The target is a bacterial DUF1499 domain-containing protein.

Target sequence: MYIGNSKVPDHLGVVDGRLAPLPDSPNAVSSQTDNPEKRVEPLPILGDKVNSMEKIKQAILAYGGSTIVNEREEYIHVVFSTPRMKYKDDVEFYIDEANQVIHIRSASRVGHSDLGLNRKRYEELKGLYMQ

Starting nanobody, numbered sequentially along the chain: EVQLVESGGGLVQAGGSLRLSCAASGRTSSIIFMGWFRQAPGKERTFVARIEWSDGSTYYADSVKGRFTISRDNAKNTVYLQMNSLKPEDTAIYYCAAFTDSSSGRISRYWGQGTQVTVSS

Modelled complex:
């Protein structure tokens, strides 16, 4: 059942310097989760905040298959769609200037398993960002 | 696999200067940047300054611009923080940090143990 697939979750964004907690699904990832199996390392800021945001956007465009939903000076929310099943994954980046890192949350709206796609996509986006 | 050792902290009167050093050892070829953060009593640790390893570009928190200068000695894998015109508000534990990108693609952060800087009236 894809009840939430077409609907943007209403809990996304940044509150008090933190991205939303992860859902129970096994393949969601975040740089701010306490769950070590879902934890990924944040990106370093490269250059200033403006430069880092541009590099994030270029990585997103180079990876393909996404739509930017919301963009602010220190935050971006993009939706990726899978080619075959049209599942939607919400990917968020938050630039934390105080800690000089970029936090990430990547989670599917529906589906219990994404076959590691959230983690695999982040690793590719990280590579594109670090170019 | 990167170890950071800070030195140079101490007690200084307002208007004075201090120079902090941070020596990196271990797998230093993977360093992306090194920098300094500080934690004042009762506050969260915050960014002070960093220097990017690829091109030497420097970045500063607004509160220290014009007073602090970060520099590096690549031959010694050491960064320095020259702190001038010190104010009581600069009192904090200063931490050296290194952000690394290993050959396996792993991004890691390393911290030193911290060095106390106290600026008295």
């Amino acid at each position: 059942m894809y009840i939430g697939n077409s609907k943007v979750p209403d809990h996304l964004g940044v509150v008090d310097g933190r991205l939303a907690p992860l859902p129970d699904s096994p393949n969601a990832v975040s740089s701010q989760t306490d769950n070590p199996e879902k934890r990924v390392e944040p990106l370093p800021i490269l250059g200033d905040k403006v430069n880092s945001m541009e590099k994030i956007k270029q990585a997103i465009l180079a990876y393909g298959g996404s739509t930017i939903v919301n963009e602010r000076e220190e935050y971006i929310h993009v939706v990726f769609s899978t080619p075959r099943m049209k599942y939607k994954d919400d990917v968020e980046f938050y630039i934390d200037e105080a800690n000089q890192v970029i936090h990430i949350r990547s989670a599917s709206r529906v589906g219990h398993s994404d076959l590691g796609l959230n983690r695999k996509r982040y690793e590719e986006l990280k590579g594109l960002y670090m170019q | 696999e990167v170890q950071l050792v800070e030195s140079g902290g101490g007690l200084v009167q307002a208007g004075g200067s201090l120079r902090l050093s941070c020596a990196a050892s271990g797998r230093t070829s993977s360093i992306i940047f090194m920098g300094w953060f500080r934690q004042a009593p009762g506050k969260e640790r915050t960014f002070v300054a960093r220097i990017e390893w690829s091109d030497g570009s420097t970045y500063y928190a607004d509160s220290v611009k014009g007073r602090f200068t970060i520099s590096r000695d690549n031959a010694k894998n050491t960064v320095y923080l020259q702190m001038n015109s010190l104010k009581p508000e600069d009192t904090a534990i200063y931490y050296c940090a290194a952000f690394t990108d290993s050959s396996s693609g792993r991004i890691s952060r390393y911290w030193g143990q911290g060095t106390q800087v106290t600026v008295s009236s």

All structures and binding effects here are computed predictions, not measurements.

## Candidate 1: position 99

Problem: The binder's Phe99, in CDR3, rests against target Pro44 and Val101. What is the expected effect of phenylalanine 99 to tyrosine, relative to the starting design, our incumbent?

Solution: Binding is likely impaired, so the incumbent stays. No reliable pose emerges; perhaps the added hydroxyl suits these nonpolar neighbours poorly.

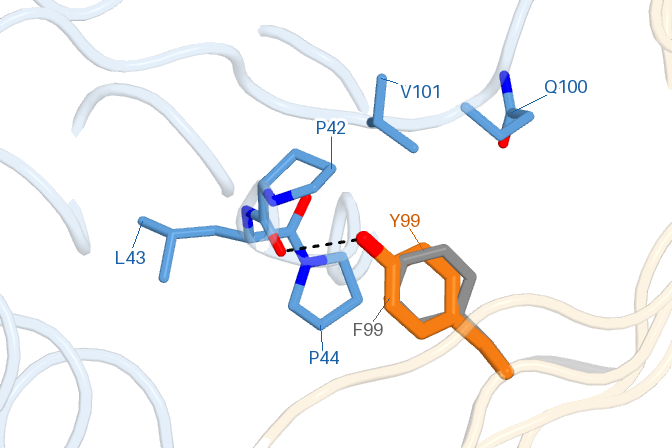
Phenylalanine 99 to tyrosine, with the old side chain gray, the new one orange and target residues, including Pro44 and Val101, blue. Here and below, any dashes link polar atoms that lie close in one sampled model; the text follows the consensus of the predictions, so the two can differ.

## Candidate 2: positions 107 and 109

Problem: In CDR3, Ile107 touches target Pro44, while Arg109 touches target Val101 near the like-charged Arg39. Isoleucine 107 to arginine with arginine 109 to leucine makes a better binder: agree or disagree?

Solution: Disagree; predicted binding is far worse, and the placement uncertain. A charge beside proline may be costly, but either edit could be responsible.

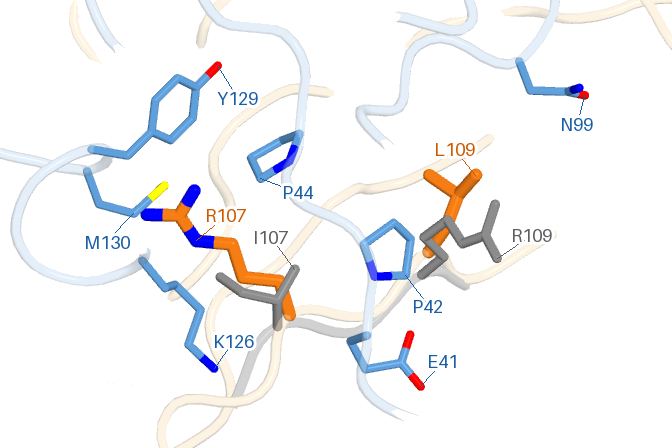
Isoleucine 107 to arginine and arginine 109 to leucine, overlaid on the earlier pose near target Glu41 and Pro44.

## Candidate 3: position 107

Problem: Ile107's partner is target Pro44. Should we worry about isoleucine 107 to leucine?

Solution: No, it should greatly enhance binding in the model, and this becomes the incumbent. Leu107 keeps Pro44 and also reaches target Leu43, Lys126 and Met130. Branching one carbon farther from the backbone probably fits this largely nonpolar patch better.

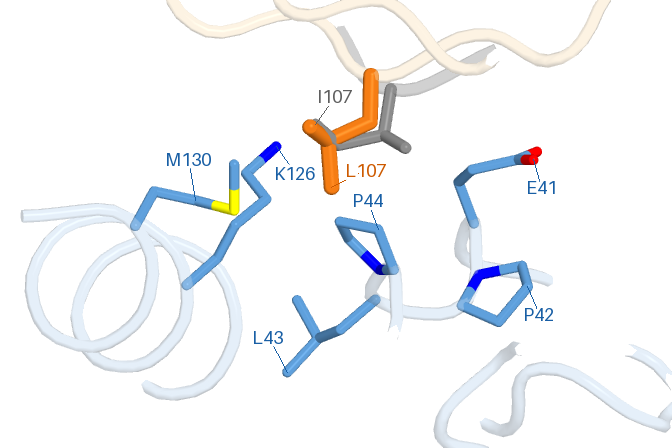
Isoleucine 107 to leucine among target Leu43, Pro44, Lys126 and Met130.

## Candidate 4: position 52

Problem: Glu52, in CDR2, hydrogen-bonds to the backbone of target Gly47. How does glutamate 52 to isoleucine compare with the incumbent?

Solution: Its predicted affinity falls far short, and the model cannot place it with confidence. Isoleucine's side chain cannot hydrogen-bond, which plausibly explains the loss.

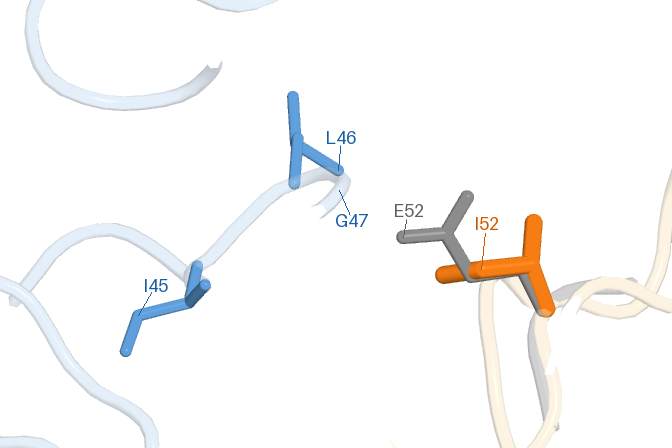
Glutamate 52 to isoleucine, overlaid on the earlier pose beside target Leu46 and Gly47.

## Candidate 5: position 59

Problem: Tyr59, in CDR2, lies against target Gly47 and Asp48. Would tyrosine 59 to asparagine bind better or worse?

Solution: Much worse, by prediction, with no dependable pose. Glycine leaves the backbone exposed, and a broad ring probably covers it better than a small amide can.

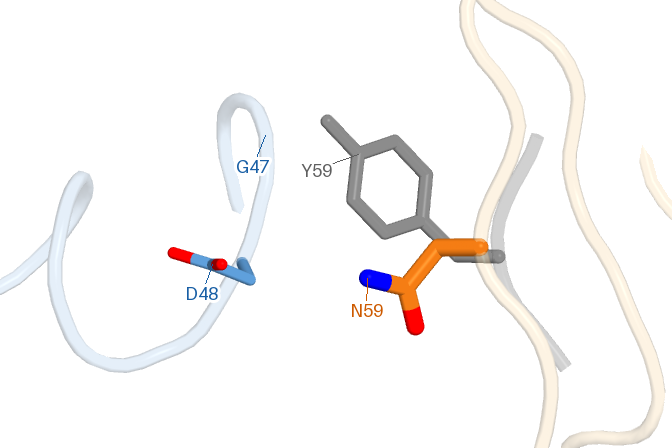
Tyrosine 59 to asparagine beside target Gly47 and Asp48.

## Candidate 6: position 99

Problem: In the incumbent, Phe99 contacts target Leu43 and Pro44. What is the predicted effect of phenylalanine 99 to leucine?

Solution: Negative, and strongly so. The binding geometry is unresolved. Leucine is hydrophobic too, so the ring's size or flatness seems to matter.

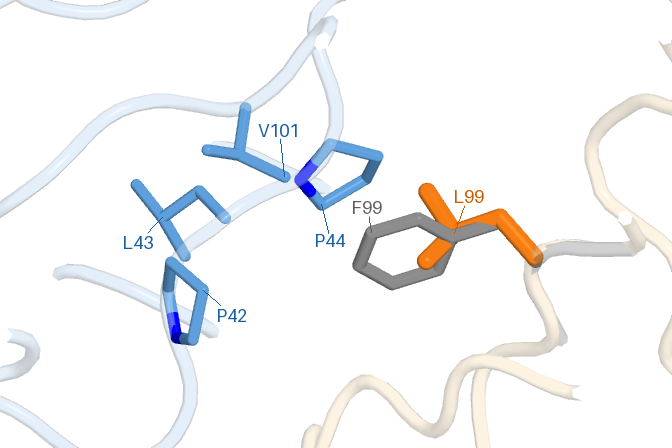
Phenylalanine 99 to leucine, overlaid on the earlier pose near target Leu43 and Pro44.

## Candidate 7: position 99

Problem: Phe99 still sits against target Leu43 and Pro44. What should we expect from phenylalanine 99 to histidine?

Solution: Binding is likely much impaired, and no convincing complex forms. Histidine is flat but smaller and more polar. Together with tyrosine and leucine, it suggests a need for a fully nonpolar ring.

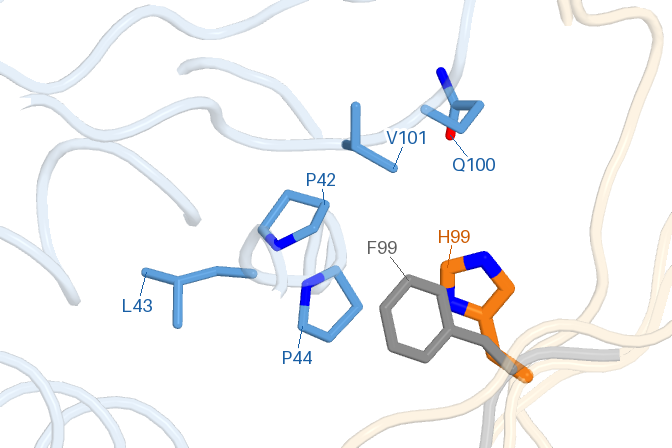
Phenylalanine 99 to histidine near target Leu43, Pro44 and Val101.

## Candidate 8: positions 101 and 109

Problem: The binder's Asp101, in CDR3, touches target Met130. Arg109 now forms a salt bridge with target Glu41 and touches Val101. Aspartate 101 to tryptophan with arginine 109 to histidine improves binding: agree or disagree?

Solution: Agree; it is predicted to bind better and becomes the incumbent. Trp101 contacts target Lys126 and Met130, while His109 loses the salt bridge and only grazes Val101. The large ring may suit those long side chains, though this pair alone cannot assign credit.

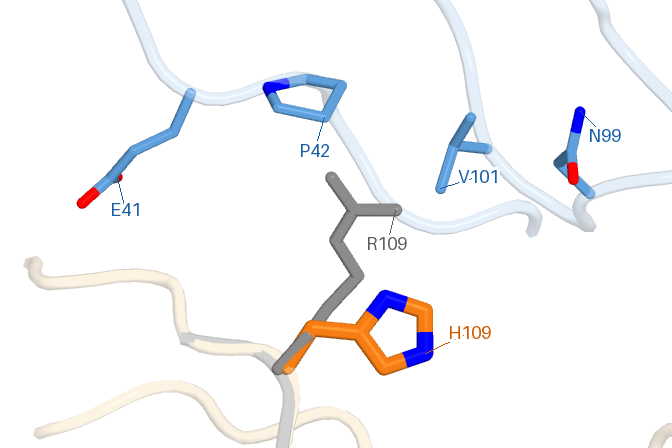
Arginine 109 to histidine near target Glu41 and Val101.

## Candidate 9: positions 59 and 105

Problem: Tyr59 covers target Gly47 and Asp48, and the backbone of Gly105, in CDR3, hydrogen-bonds to target Lys126. Should we worry about tyrosine 59 to glutamate with glycine 105 to serine?

Solution: Yes, binding is predicted to worsen sharply, leaving the pose in doubt. Glutamate might repel Asp48, or serine might strain the loop; the two effects cannot be separated.

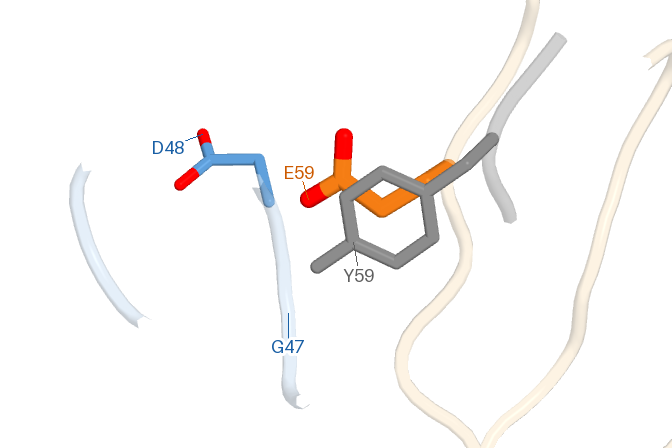
Tyrosine 59 to glutamate beside target Gly47 and Asp48.

## Candidate 10: position 32

Problem: Ile32, in CDR1, touches target Met130. How does isoleucine 32 to valine compare with the incumbent?

Solution: The predicted affinities match closely, and the incumbent stays. Val32 keeps Met130, and the binder's Phe33 gains contact with target Pro44. The missing carbon appears dispensable here.

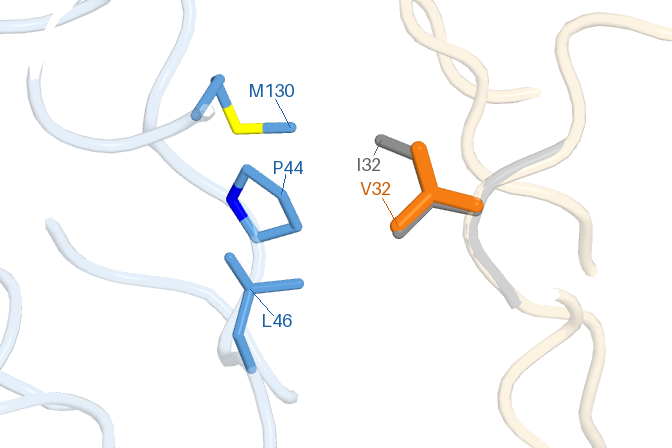
Isoleucine 32 to valine near target Pro44 and Met130.

## Candidate 11: position 59

Problem: Consider Tyr59 again, against target Gly47 and Asp48. Is tyrosine 59 to arginine better or worse?

Solution: Worse; computed binding drops steeply, without a trustworthy pose. Arginine could in principle pair with Asp48, but opposite charge apparently cannot replace the ring's packing.

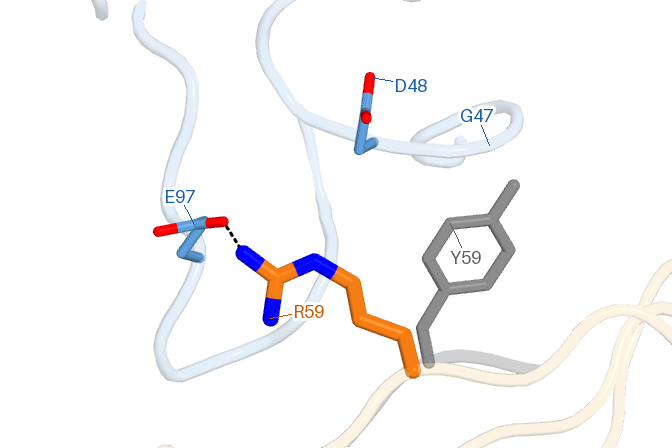
Tyrosine 59 to arginine near target Gly47, Asp48 and Glu97.

## Candidate 12: position 109

Problem: His109 only brushes target Val101. What is the predicted effect of histidine 109 to arginine?

Solution: Positive, giving a new incumbent. Arg109 regains Val101 and the Glu41 salt bridge, which probably outweighs its closeness to target Arg39.

Nearby contacts shift. Phe99 trades target Pro44 for Gln100, the binder's Trp101 gains Pro44, and Leu107 trades target Leu43 and Lys126 for Pro42. With arginine restored, only Trp101 separates this design from candidate 3, so tryptophan earns the credit for candidate 8's gain.

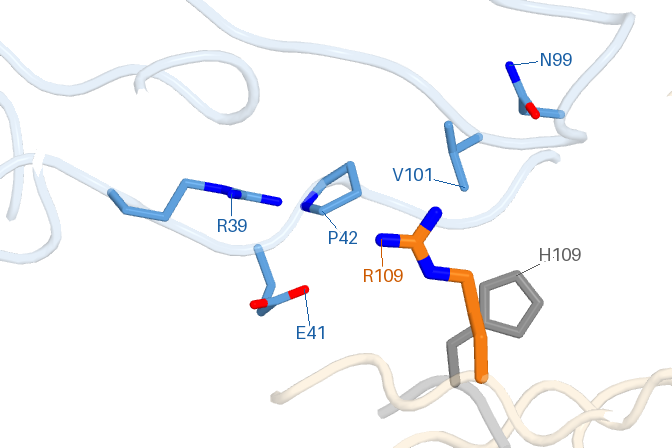
Histidine 109 to arginine among target Arg39, Glu41 and Val101.

## Candidate 13: positions 33 and 50

Problem: Phe33, in CDR1, lightly touches target Ile45 and Gln100. Arg50, in CDR2, hydrogen-bonds to target Gln100 and the Gly47 backbone. What should we expect from phenylalanine 33 to leucine with arginine 50 to leucine?

Solution: Binding is likely far weaker, and the docking is uncertain. Losing arginine's hydrogen bonds is a plausible cause, although position 33 may contribute.

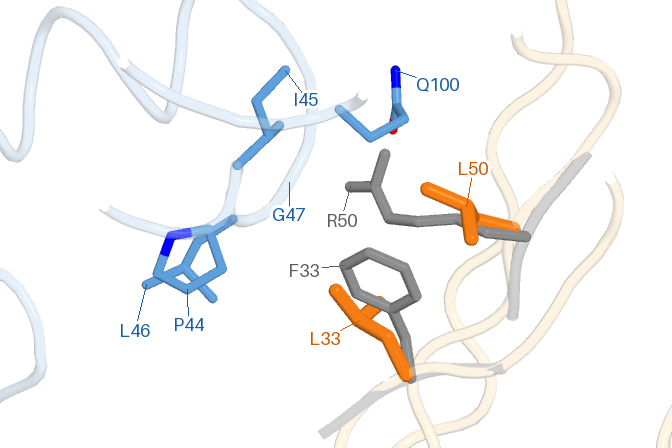
Arginine 50 and phenylalanine 33 to leucine, overlaid on the earlier pose near target Ile45, Gly47 and Gln100.

## Candidate 14: position 50

Problem: Arg50 bridges target Gly47 and Gln100. Arginine 50 to valine makes a better binder: agree or disagree?

Solution: Disagree; modelled binding is much worse, with no settled pose. Changing this position alone is enough, probably because valine has neither arginine's reach nor its hydrogen-bond donors.

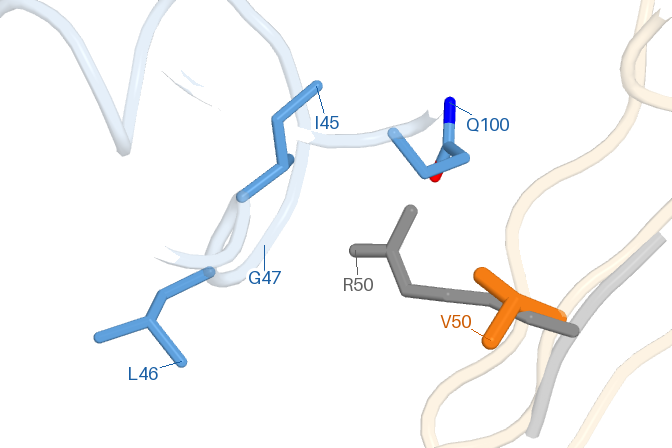
Arginine 50 to valine, overlaid on the earlier pose near target Gly47 and Gln100.

## Candidate 15: positions 32 and 101

Problem: Ile32 now touches target Pro44, and the binder's Trp101 contacts target Pro44, Lys126 and Met130. Should we worry about isoleucine 32 to valine with tryptophan 101 to arginine?

Solution: Yes, predicted binding worsens greatly. Val32 has no consistent partner, Arg101 keeps only Met130, and Leu107 loses target Pro42. Valine was tolerated in an earlier background, so suspicion falls on replacing the ring with a positive charge near Lys126, though that edit is not isolated.

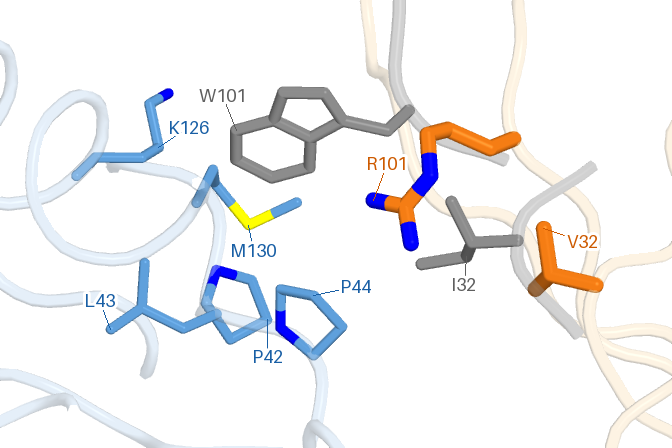
Tryptophan 101 to arginine and isoleucine 32 to valine near target Pro44, Lys126 and Met130.

## Candidate 16: positions 59 and 99

Problem: Tyr59 rests on target Gly47 and Asp48, and Phe99 on target Gln100. How does tyrosine 59 to leucine with phenylalanine 99 to leucine compare with the incumbent?

Solution: It falls well short in predicted affinity and lacks a credible pose. Leu99 was already very costly alone, so this says little about Leu59.

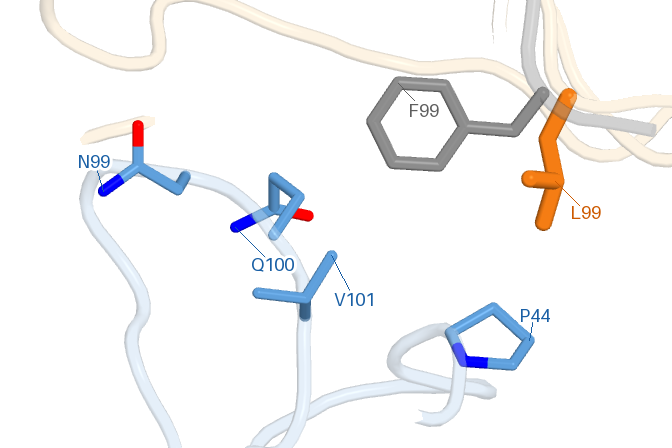
Phenylalanine 99 to leucine, overlaid on the earlier pose near target Pro44 and Gln100.

## Candidate 17: position 50

Problem: Arg50 hydrogen-bonds to target Gly47 and Gln100. Would arginine 50 to tryptophan bind better or worse?

Solution: Far worse in the model, which finds no clear placement. Bulk evidently does not suffice; a rigid ring with one donor probably cannot link both partners.

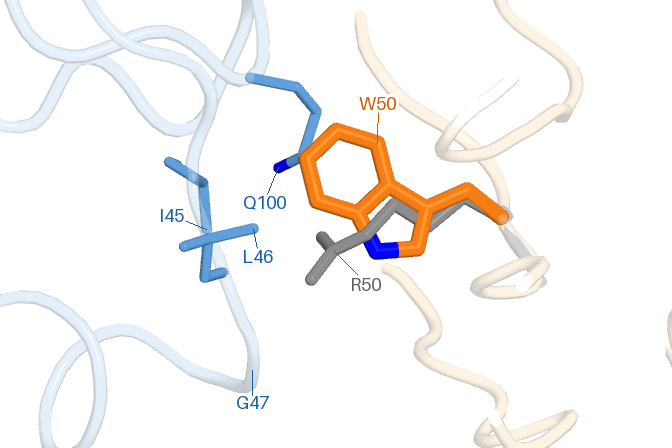
Arginine 50 to tryptophan, overlaid on the earlier pose near target Gly47 and Gln100.

## Candidate 18: positions 50 and 101

Problem: Arg50 links target Gly47 and Gln100, while the binder's Trp101 spans target Pro44, Lys126 and Met130. What is the predicted effect of arginine 50 to leucine with tryptophan 101 to isoleucine?

Solution: Negative, by a wide margin, with the pose undetermined. The pair removes hydrogen-bond donors and a broad packing surface, and either loss could matter.

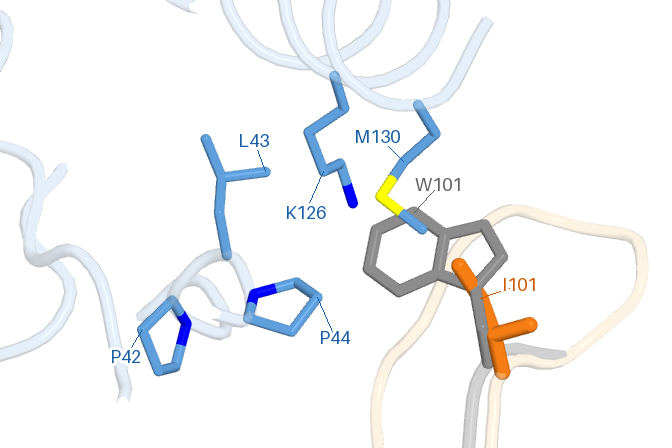
Tryptophan 101 to isoleucine, overlaid on the earlier pose near target Pro44, Lys126 and Met130.

## What the predictions favor

The best design is candidate 12, carrying isoleucine 107 to leucine and aspartate 101 to tryptophan. It has a confidently modelled interface and is predicted to bind far better than the start.

Final sequence: EVQLVESGGGLVQAGGSLRLSCAASGRTSSIIFMGWFRQAPGKERTFVARIEWSDGSTYYADSVKGRFTISRDNAKNTVYLQMNSLKPEDTAIYYCAAFTWSSSGRLSRYWGQGTQVTVSS

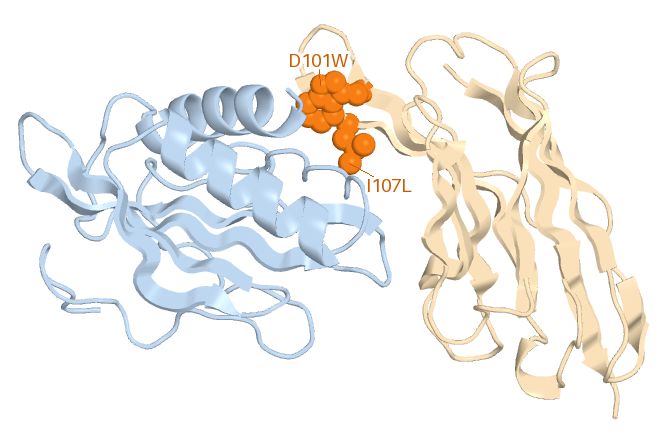
The whole final complex, with the target pale blue, the binder pale orange and the changed side chains as orange spheres.

In CDR3, the predictions favor well-shaped hydrophobic side chains: leucine at 107 against target Pro42 and Pro44, tryptophan at 101 across target Pro44, Lys126 and Met130, and phenylalanine at 99. Arginine is preferred to histidine at 109, where it joins the binder's Arg106 in pairing with target Glu41.

In CDR2, they favor keeping Arg50 and Glu52 for hydrogen bonds to the target's Gly47 backbone, with Tyr59's ring over that loop. Framework Phe37 and Phe47, which meet the target's Ala98 to Gln100 stretch, were never varied, and Gly105, with its backbone bond to target Lys126, was never changed alone.

The predictions argue against hydrophobic replacements at 50 and 52, against trading the ring at 59 for a polar or charged chain, and against even close substitutes for Phe99.